# Mutating a nanobody against a Bacteroidota acylphosphatase

Target, acylphosphatase from Bacteroidota: MQQTVSIIISGKVQGVFFRQSTKEKALELGLTGKVSNLPDGTVHIVATGSPDALELLSAWCQQGPPKANVFSVTIEKLPLQVFEKFMIDRFK

Starting nanobody, numbered sequentially along the chain: QVQLQESGGGLVQAGGSLRLSCAASGYTISIFIFGWYRQAPGKEREFVAAITYGGFSSYADSVKGRFTISRDNAKNTVYLQMNSLKPEDTAVYYCAAIRLEGILLKLYWGQGTQVTVSS

Predicted starting complex, target first:
Amino acid sequence: MQQTVSIIISGKVQGVFFRQSTKEKALELGLTGKVSNLPDGTVHIVATGSPDALELLSAWCQQGPPKANVFSVTIEKLPLQVFEKFMIDRFK
Amino acid sequence: QVQLQESGGGLVQAGGSLRLSCAASGYTISIFIFGWYRQAPGKEREFVAAITYGGFSSYADSVKGRFTISRDNAKNTVYLQMNSLKPEDTAVYYCAAIRLEGILLKLYWGQGTQVTVSS
Repeated sequence: MQQTVSIIISGKVQGVFFRQSTKEKALELGLTGKVSNLPDGTVHIVATGSPDALELLSAWCQQGPPKANVFSVTIEKLPLQVFEKFMIDRFK
Repeated sequence: QVQLQESGGGLVQAGGSLRLSCAASGYTISIFIFGWYRQAPGKEREFVAAITYGGFSSYADSVKGRFTISRDNAKNTVYLQMNSLKPEDTAVYYCAAIRLEGILLKLYWGQGTQVTVSS
């Protein structure tokens, strides 16, 4: 069974390799989706995969990469979205 | 509130085995994920293993094939079986639990148990 979730991470989370580390973790877990930096300083993940893989990704987000300082992690279920890969969305 | 109590640490010779346990009390019905982390002197705390409610597990590369995480949901207890121990596994091992409270993920830590692997 596949699900899609939105994860928002706040704290010192931009400029610390959070997006790249998320992509690496998501690929390890077999997840598809995207990760981006939002203008408010948060990191936003939309990820699709098994409930177990999504749980493990969200748990990893509690600490993130070594230089991150995570204040909070929120997670919400979304309608199912299909992605072909996991990618980093960058500002235009 | 979740309270975590680790046990099973100690001194062991290289190549030996230890089994760590961590029992959760308090609001335990909704423990989403258990995990184990470790911190060696002078180093940052690092991930070791995690297990979901459904029993799916994930491991750090440095312990794959040697360590096994498991959980007993009836006892709200997580275990770490550590085989083929090496001196570099020497660290304080911390149990972690994650509950989903509304949309917020809450992380709880144990106080840690010392594992020392002698050569």

All structures and binding effects here are computed, and none has been checked by experiment.

## Round 1: T52S+I103T+L107T

In the binder's CDR2, T52 hydrogen-bonds to target D52 and rests against target E55 and L56. In CDR3, I103 lies against target T74 and E76, and L107 against target Q62. What happens when all three shrink?

Prediction: Binding is reduced, so the starting design remains the incumbent. S52 keeps its contacts and T107 hydrogen-bonds to target Q62, but T103 loses target T74 and binder S58 leaves target L56. Lost packing may outweigh the new hydrogen bonding, though no single mutation can be blamed.

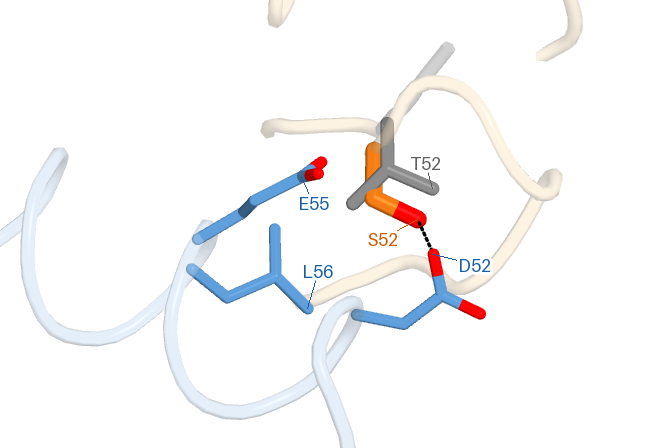
T52S, with the old side chain gray, the new one orange, and target D52, E55 and L56 blue. In every panel, a dashed line is a polar contact in that particular model; a bond that most other predictions lack is treated as absent in the text.

## Round 2: Y53W+I98L+L105K

Binder Y53 grazes target E55, I98 sits on target A59, and L105 nestles among target S58, V73 and I75. How do a larger ring, a leucine and a lysine fare in their places?

Prediction: The combination is strongly disfavored, and the model finds no reliable binding arrangement. A charge beside nonpolar target V73 and I75 is a plausible cost, but the other mutations may contribute.

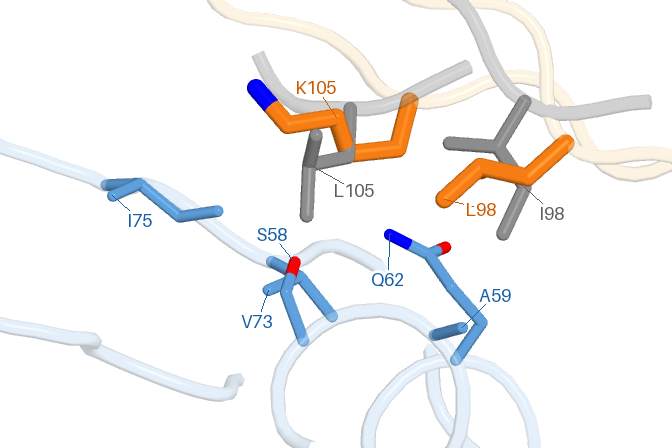
L105K and I98L, with target S58, A59, Q62, V73 and I75.

## Round 3: T52Y

Binder T52 lies against the target helix at D52, E55 and L56. Can tyrosine, which also carries a hydroxyl, take its place?

Prediction: The variant is far less likely to bind, and it cannot be placed on the target with confidence. The ring is probably too bulky for a position so close to the helix.

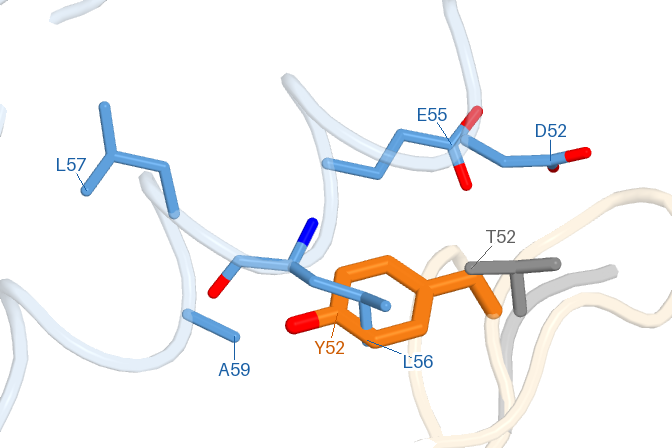
T52Y laid onto the incumbent's pose, with target D52, E55, L56, L57 and A59.

## Round 4: L104T

In CDR3, L104 only brushes S72, V73 and T74 on a target strand. What does a smaller, more polar residue do here?

Prediction: The mutation is deleterious. T104 settles against target T74, so the contacts do not explain the loss.

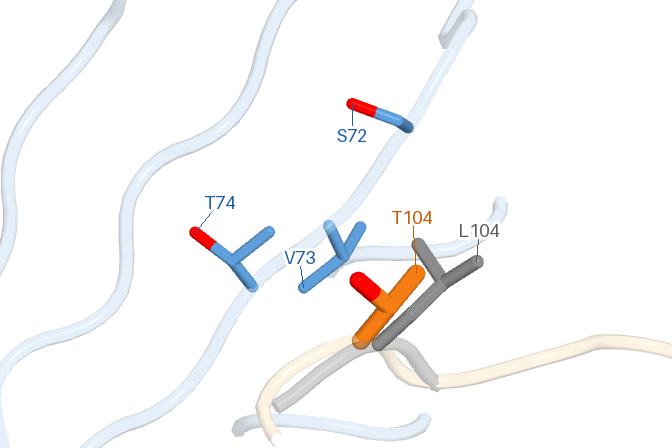
L104T, with target S72, V73 and T74.

## Round 5: F56R+L104I+L105H

Binder F56 covers target D52 and L56, while L104 skims the target strand. Binder L105 touches target S58, V73 and I75, and its backbone hydrogen-bonds to target Q62 and V73. What follows from arginine, isoleucine and histidine at these positions?

Prediction: The calculation disfavors the set. R56 hydrogen-bonds to target S50 and the backbone of target L29, and framework residues Y37, R45 and F47 reach the target. However, I104 has no lasting contact, H105 retains only target I75, and binder T52 loses its hydrogen bond. The loosened CDR3 may cost more than the additions repay.

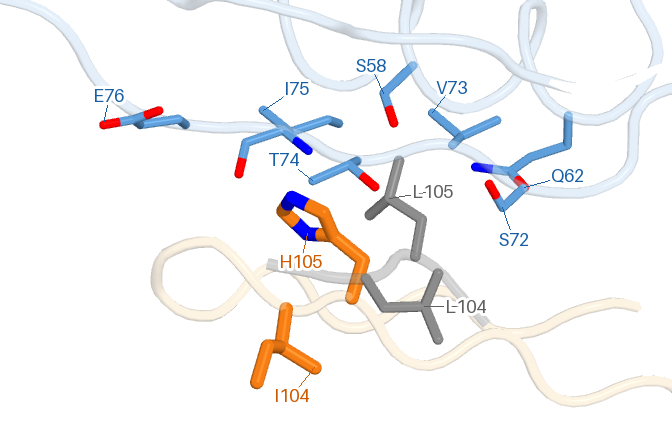
L105H and L104I, with target S58, Q62, S72, V73, T74, I75 and E76.

## Round 6: I98V

Near the base of CDR3, I98 meets target A59. Does removing one carbon from its side chain matter?

Prediction: Binding is greatly reduced, and no dependable complex emerges. Because alanine projects so little from the target helix, the binder may need isoleucine's full length to reach it.

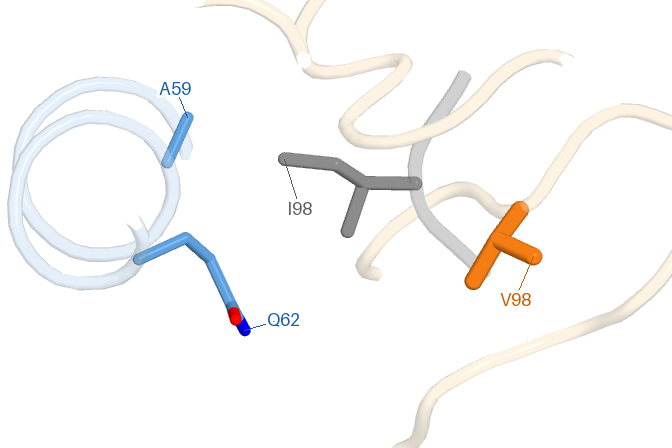
I98V, with target A59 and Q62.

## Round 7: T52S

Binder T52 hydrogen-bonds to target D52 and touches target E55 and L56. What does serine do without the other mutations of round 1?

Prediction: Alone, it is strongly deleterious, leaving the binder's placement uncertain. The lost methyl group may matter, but serine kept these contacts in round 1, so its effect seems to depend on the surrounding sequence.

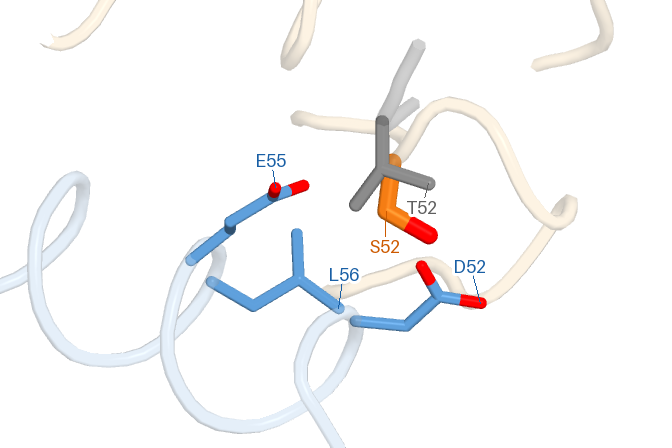
T52S, with target D52, E55 and L56.

## Round 8: I33H+L100Q+I103T

In CDR1, I33 contacts target E55 and A59. In CDR3, L100 meets target I75, and I103 spans target T74 and E76. How does the interface respond to more polar residues at all three?

Prediction: The complex is greatly destabilized, with no trustworthy structure to inspect. Removing nonpolar surface from the helix and strand contacts together is a likely cause, although the individual effects cannot be separated.

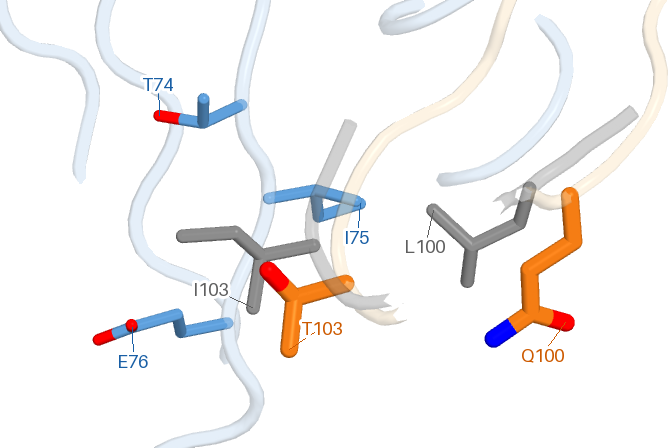
I103T and L100Q laid onto the incumbent's pose, with target T74, I75 and E76.

## Round 9: F32H

The ring of F32, in CDR1, leans on target E55. How does histidine compare beside this acidic residue?

Prediction: The variant is less likely to bind. H32 hardly reaches target E55. Histidine is smaller and mostly uncharged at neutral pH, so it may give up packing without gaining an attraction.

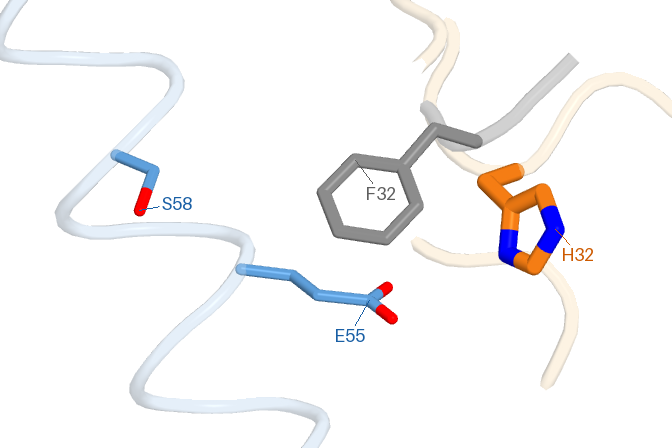
F32H, with target E55 and S58.

## Round 10: T52L

Binder T52 combines a hydrogen bond to target D52 with packing that includes target L56. Would a purely hydrophobic side chain suit the site?

Prediction: Leucine is heavily disfavored and yields no convincing complex. It lacks a hydroxyl and, like tyrosine, may crowd the helix.

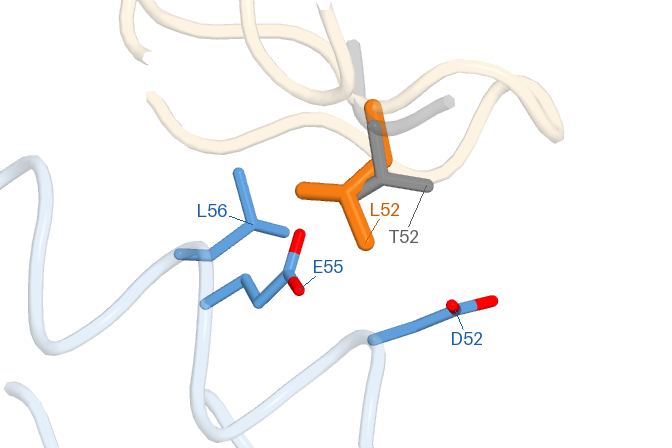
T52L, with target D52, E55 and L56.

## Round 11: F56A

In CDR2, F56 lies across target D52 and L56. What happens when its ring is removed?

Prediction: The mutation is beneficial, and F56A becomes the incumbent. A56 touches only target D52, but contacts appear elsewhere. Binder Y37 hydrogen-bonds to the backbone of target A59, binder F47 meets target W60, and the backbone of binder Y59 bonds to target K25.

Losing the rigid ring may let the framework settle against the target. Consistent with this, Y37 and F47 made the same contacts in round 5, where flexible arginine replaced it.

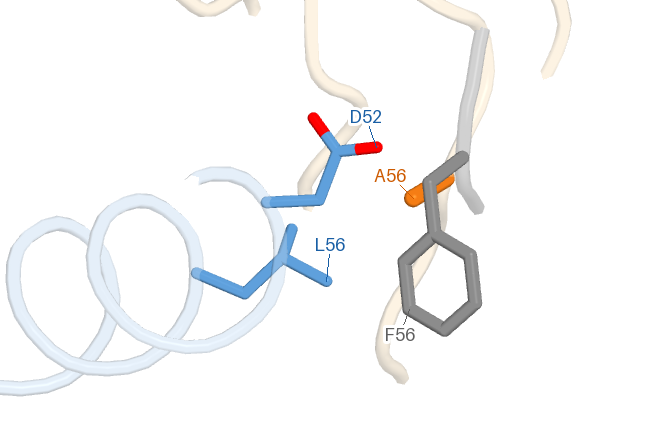
F56A, with target D52 and L56.

## Round 12: S58L+Y59W+L105V

Binder S58 now touches target L56 and hydrogen-bonds to target K25, which also bonds to the backbone of binder Y59. Binder L105 still sits among target S58, V73 and I75. What comes of enlarging the first two and shortening the third?

Prediction: The set destabilizes the complex. L58 spreads over target K25, E28, L29 and L56 but loses serine's hydrogen bond. W59 and V105 keep their backbone bonds, though V105 no longer reaches target S58. Either lost contact could contribute.

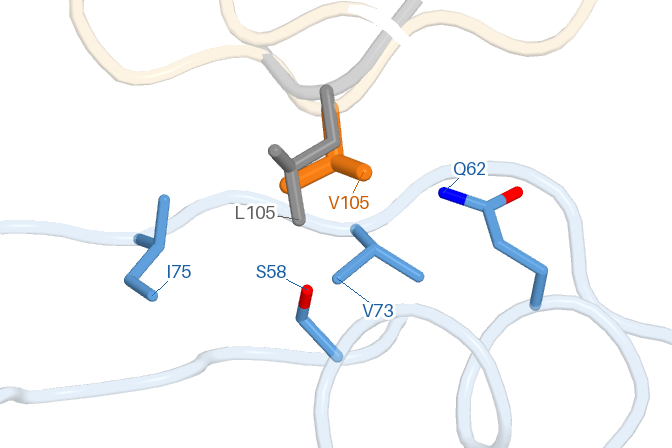
L105V, with target S58, Q62, V73 and I75.

## Round 13: Y53R

In the incumbent, Y53 of CDR2 has no persistent contact with the target. What does a long, positively charged side chain do there?

Prediction: Binding is greatly improved, making Y53R+F56A the incumbent. R53 forms a salt bridge with target E55 and also hydrogen-bonds to it through its own backbone. Binder T52 regains packing with target E55, and L105 adds packing with target Q62. The charge pairing probably anchors CDR2 to this acidic stretch of helix.

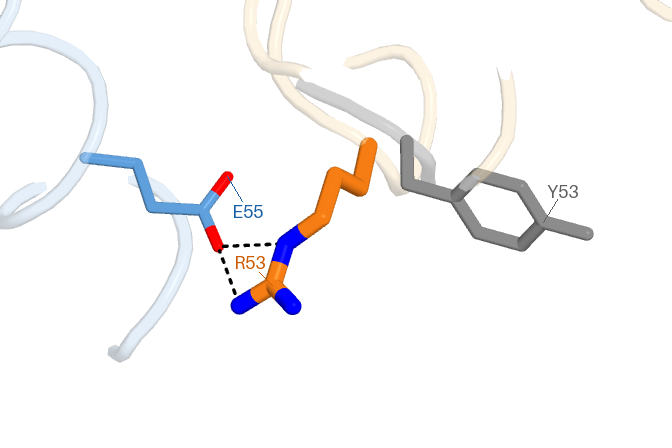
Y53R, with target E55.

## Round 14: L104F

Binder L104 makes only glancing contact with target S72, V73 and T74. Does an aromatic ring change things?

Prediction: The mutation is about neutral and is not kept. F104 rests on target T74, as threonine did in round 4, which suggests that this contact alone offers little.

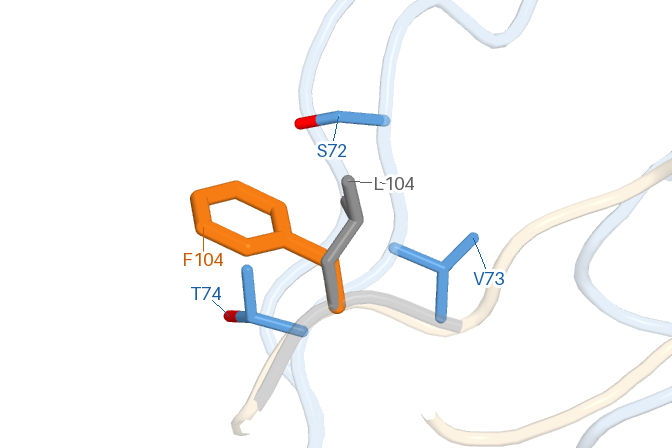
L104F, with target S72, V73 and T74.

## Round 15: I51T

In CDR2, I51 is just within reach of target L56. How does threonine fare?

Prediction: Binding is essentially unchanged, and the incumbent keeps I51. T51 has the same marginal contact, so the position probably contributes little to the interface.

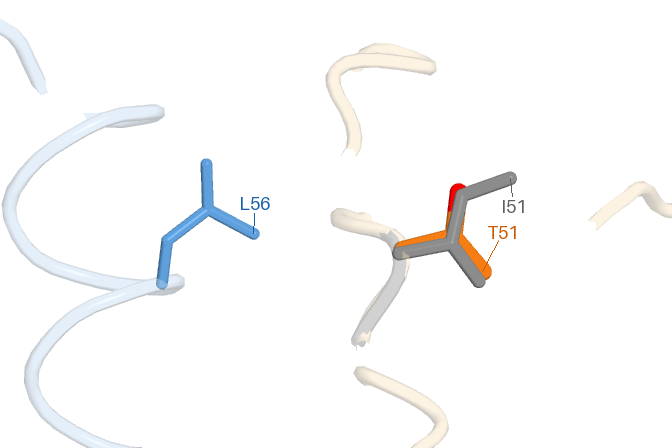
I51T, with target L56.

## Round 16: T28P+T52S+L107G

In CDR1, T28 has no stable target contact. Binder T52 holds target D52, E55 and L56, and L107 touches target Q62. What is the joint effect of proline, serine and glycine?

Prediction: The calculation favors the set, and all three mutations join the incumbent. P28 makes no consistent contact, S52 preserves threonine's interactions, and G107 nearly lets go of target Q62. Binder I98 now reaches that glutamine, while R53 adds packing against target E55.

Proline and glycine may alter how the loops sit, and R53 may supply support that serine lacked in round 7. The gain cannot be assigned to any one mutation.

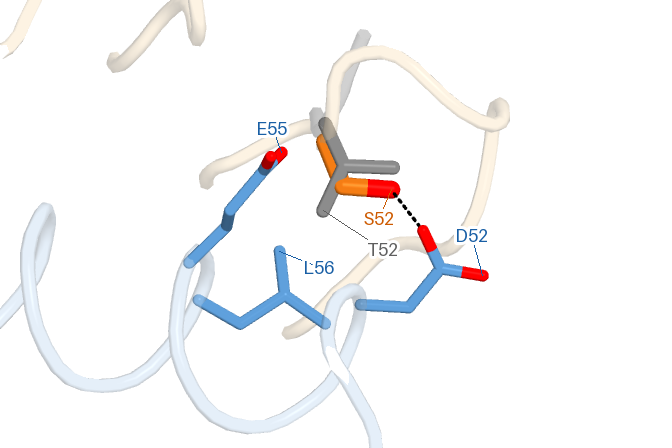
T52S, with target D52, E55 and L56.

## Round 17: I103T

Binder I103 lies against target T74 and E76 and pairs its backbone with that of target I75. What does threonine do here as the only mutation?

Prediction: The effect is roughly neutral, so I103 stays. T103 loses target T74 but keeps target E76 and the backbone bond. The backbone pairing may matter more here than the hydrophobic side chain.

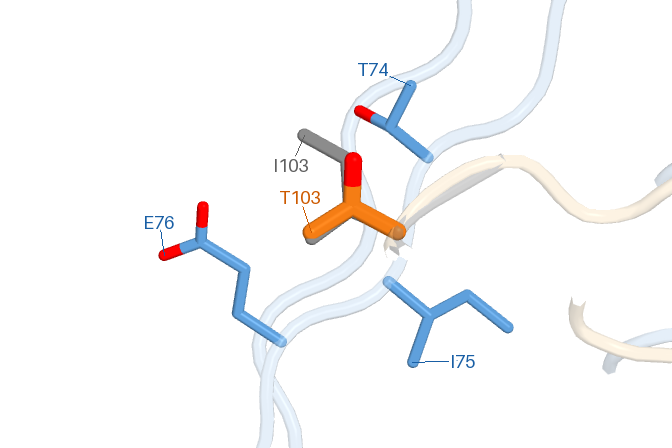
I103T, with target T74, I75 and E76.

## What the predictions favor

The best design of the series carries T28P+T52S+Y53R+F56A+L107G. It is predicted to bind far better than the start, and its interface is modeled with confidence.

Its sequence is: QVQLQESGGGLVQAGGSLRLSCAASGYPISIFIFGWYRQAPGKEREFVAAISRGGASSYADSVKGRFTISRDNAKNTVYLQMNSLKPEDTAVYYCAAIRLEGILLKGYWGQGTQVTVSS

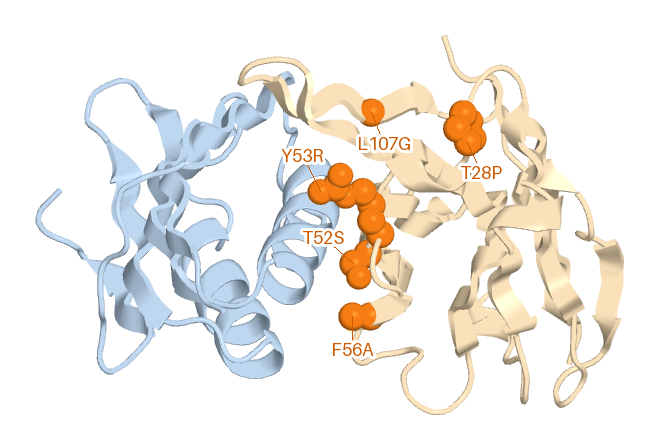
The final complex, with the target pale blue, the binder pale orange, and side chains that differ from the start as orange spheres.

At target D52, E55 and L56, the predictions favor a CDR2 with arginine at 53 to pair with E55 and a small residue, alanine, at 56. Each is beneficial in the model as a single mutation. Binder position 52 suits a small hydroxyl side chain, either threonine or, in some sequences only, serine. Tyrosine and leucine are strongly disfavored there.

Along the same helix, the model prefers phenylalanine to histidine at binder 32 and strongly prefers isoleucine to valine at binder 98. In the best design, framework Y37, E44, R45 and F47 extend the interface over target A59, W60, Q63, P66 and K67. Binder S58 and Y59 hydrogen-bond to target K25, and binder K64 pairs with target E28.

At the target strand, the favored designs pair the backbones of binder 103 and 105 with target I75 and V73, with leucines at 100 and 105 covering the nonpolar surface. Every combination that replaces binder L105, or I33 and L100 together, is disfavored, so these are best left hydrophobic and full-sized, although none is tested alone. There is more latitude at binder 51 and 103, which accept threonine, while 104 accepts phenylalanine but is predicted to lose binding with threonine.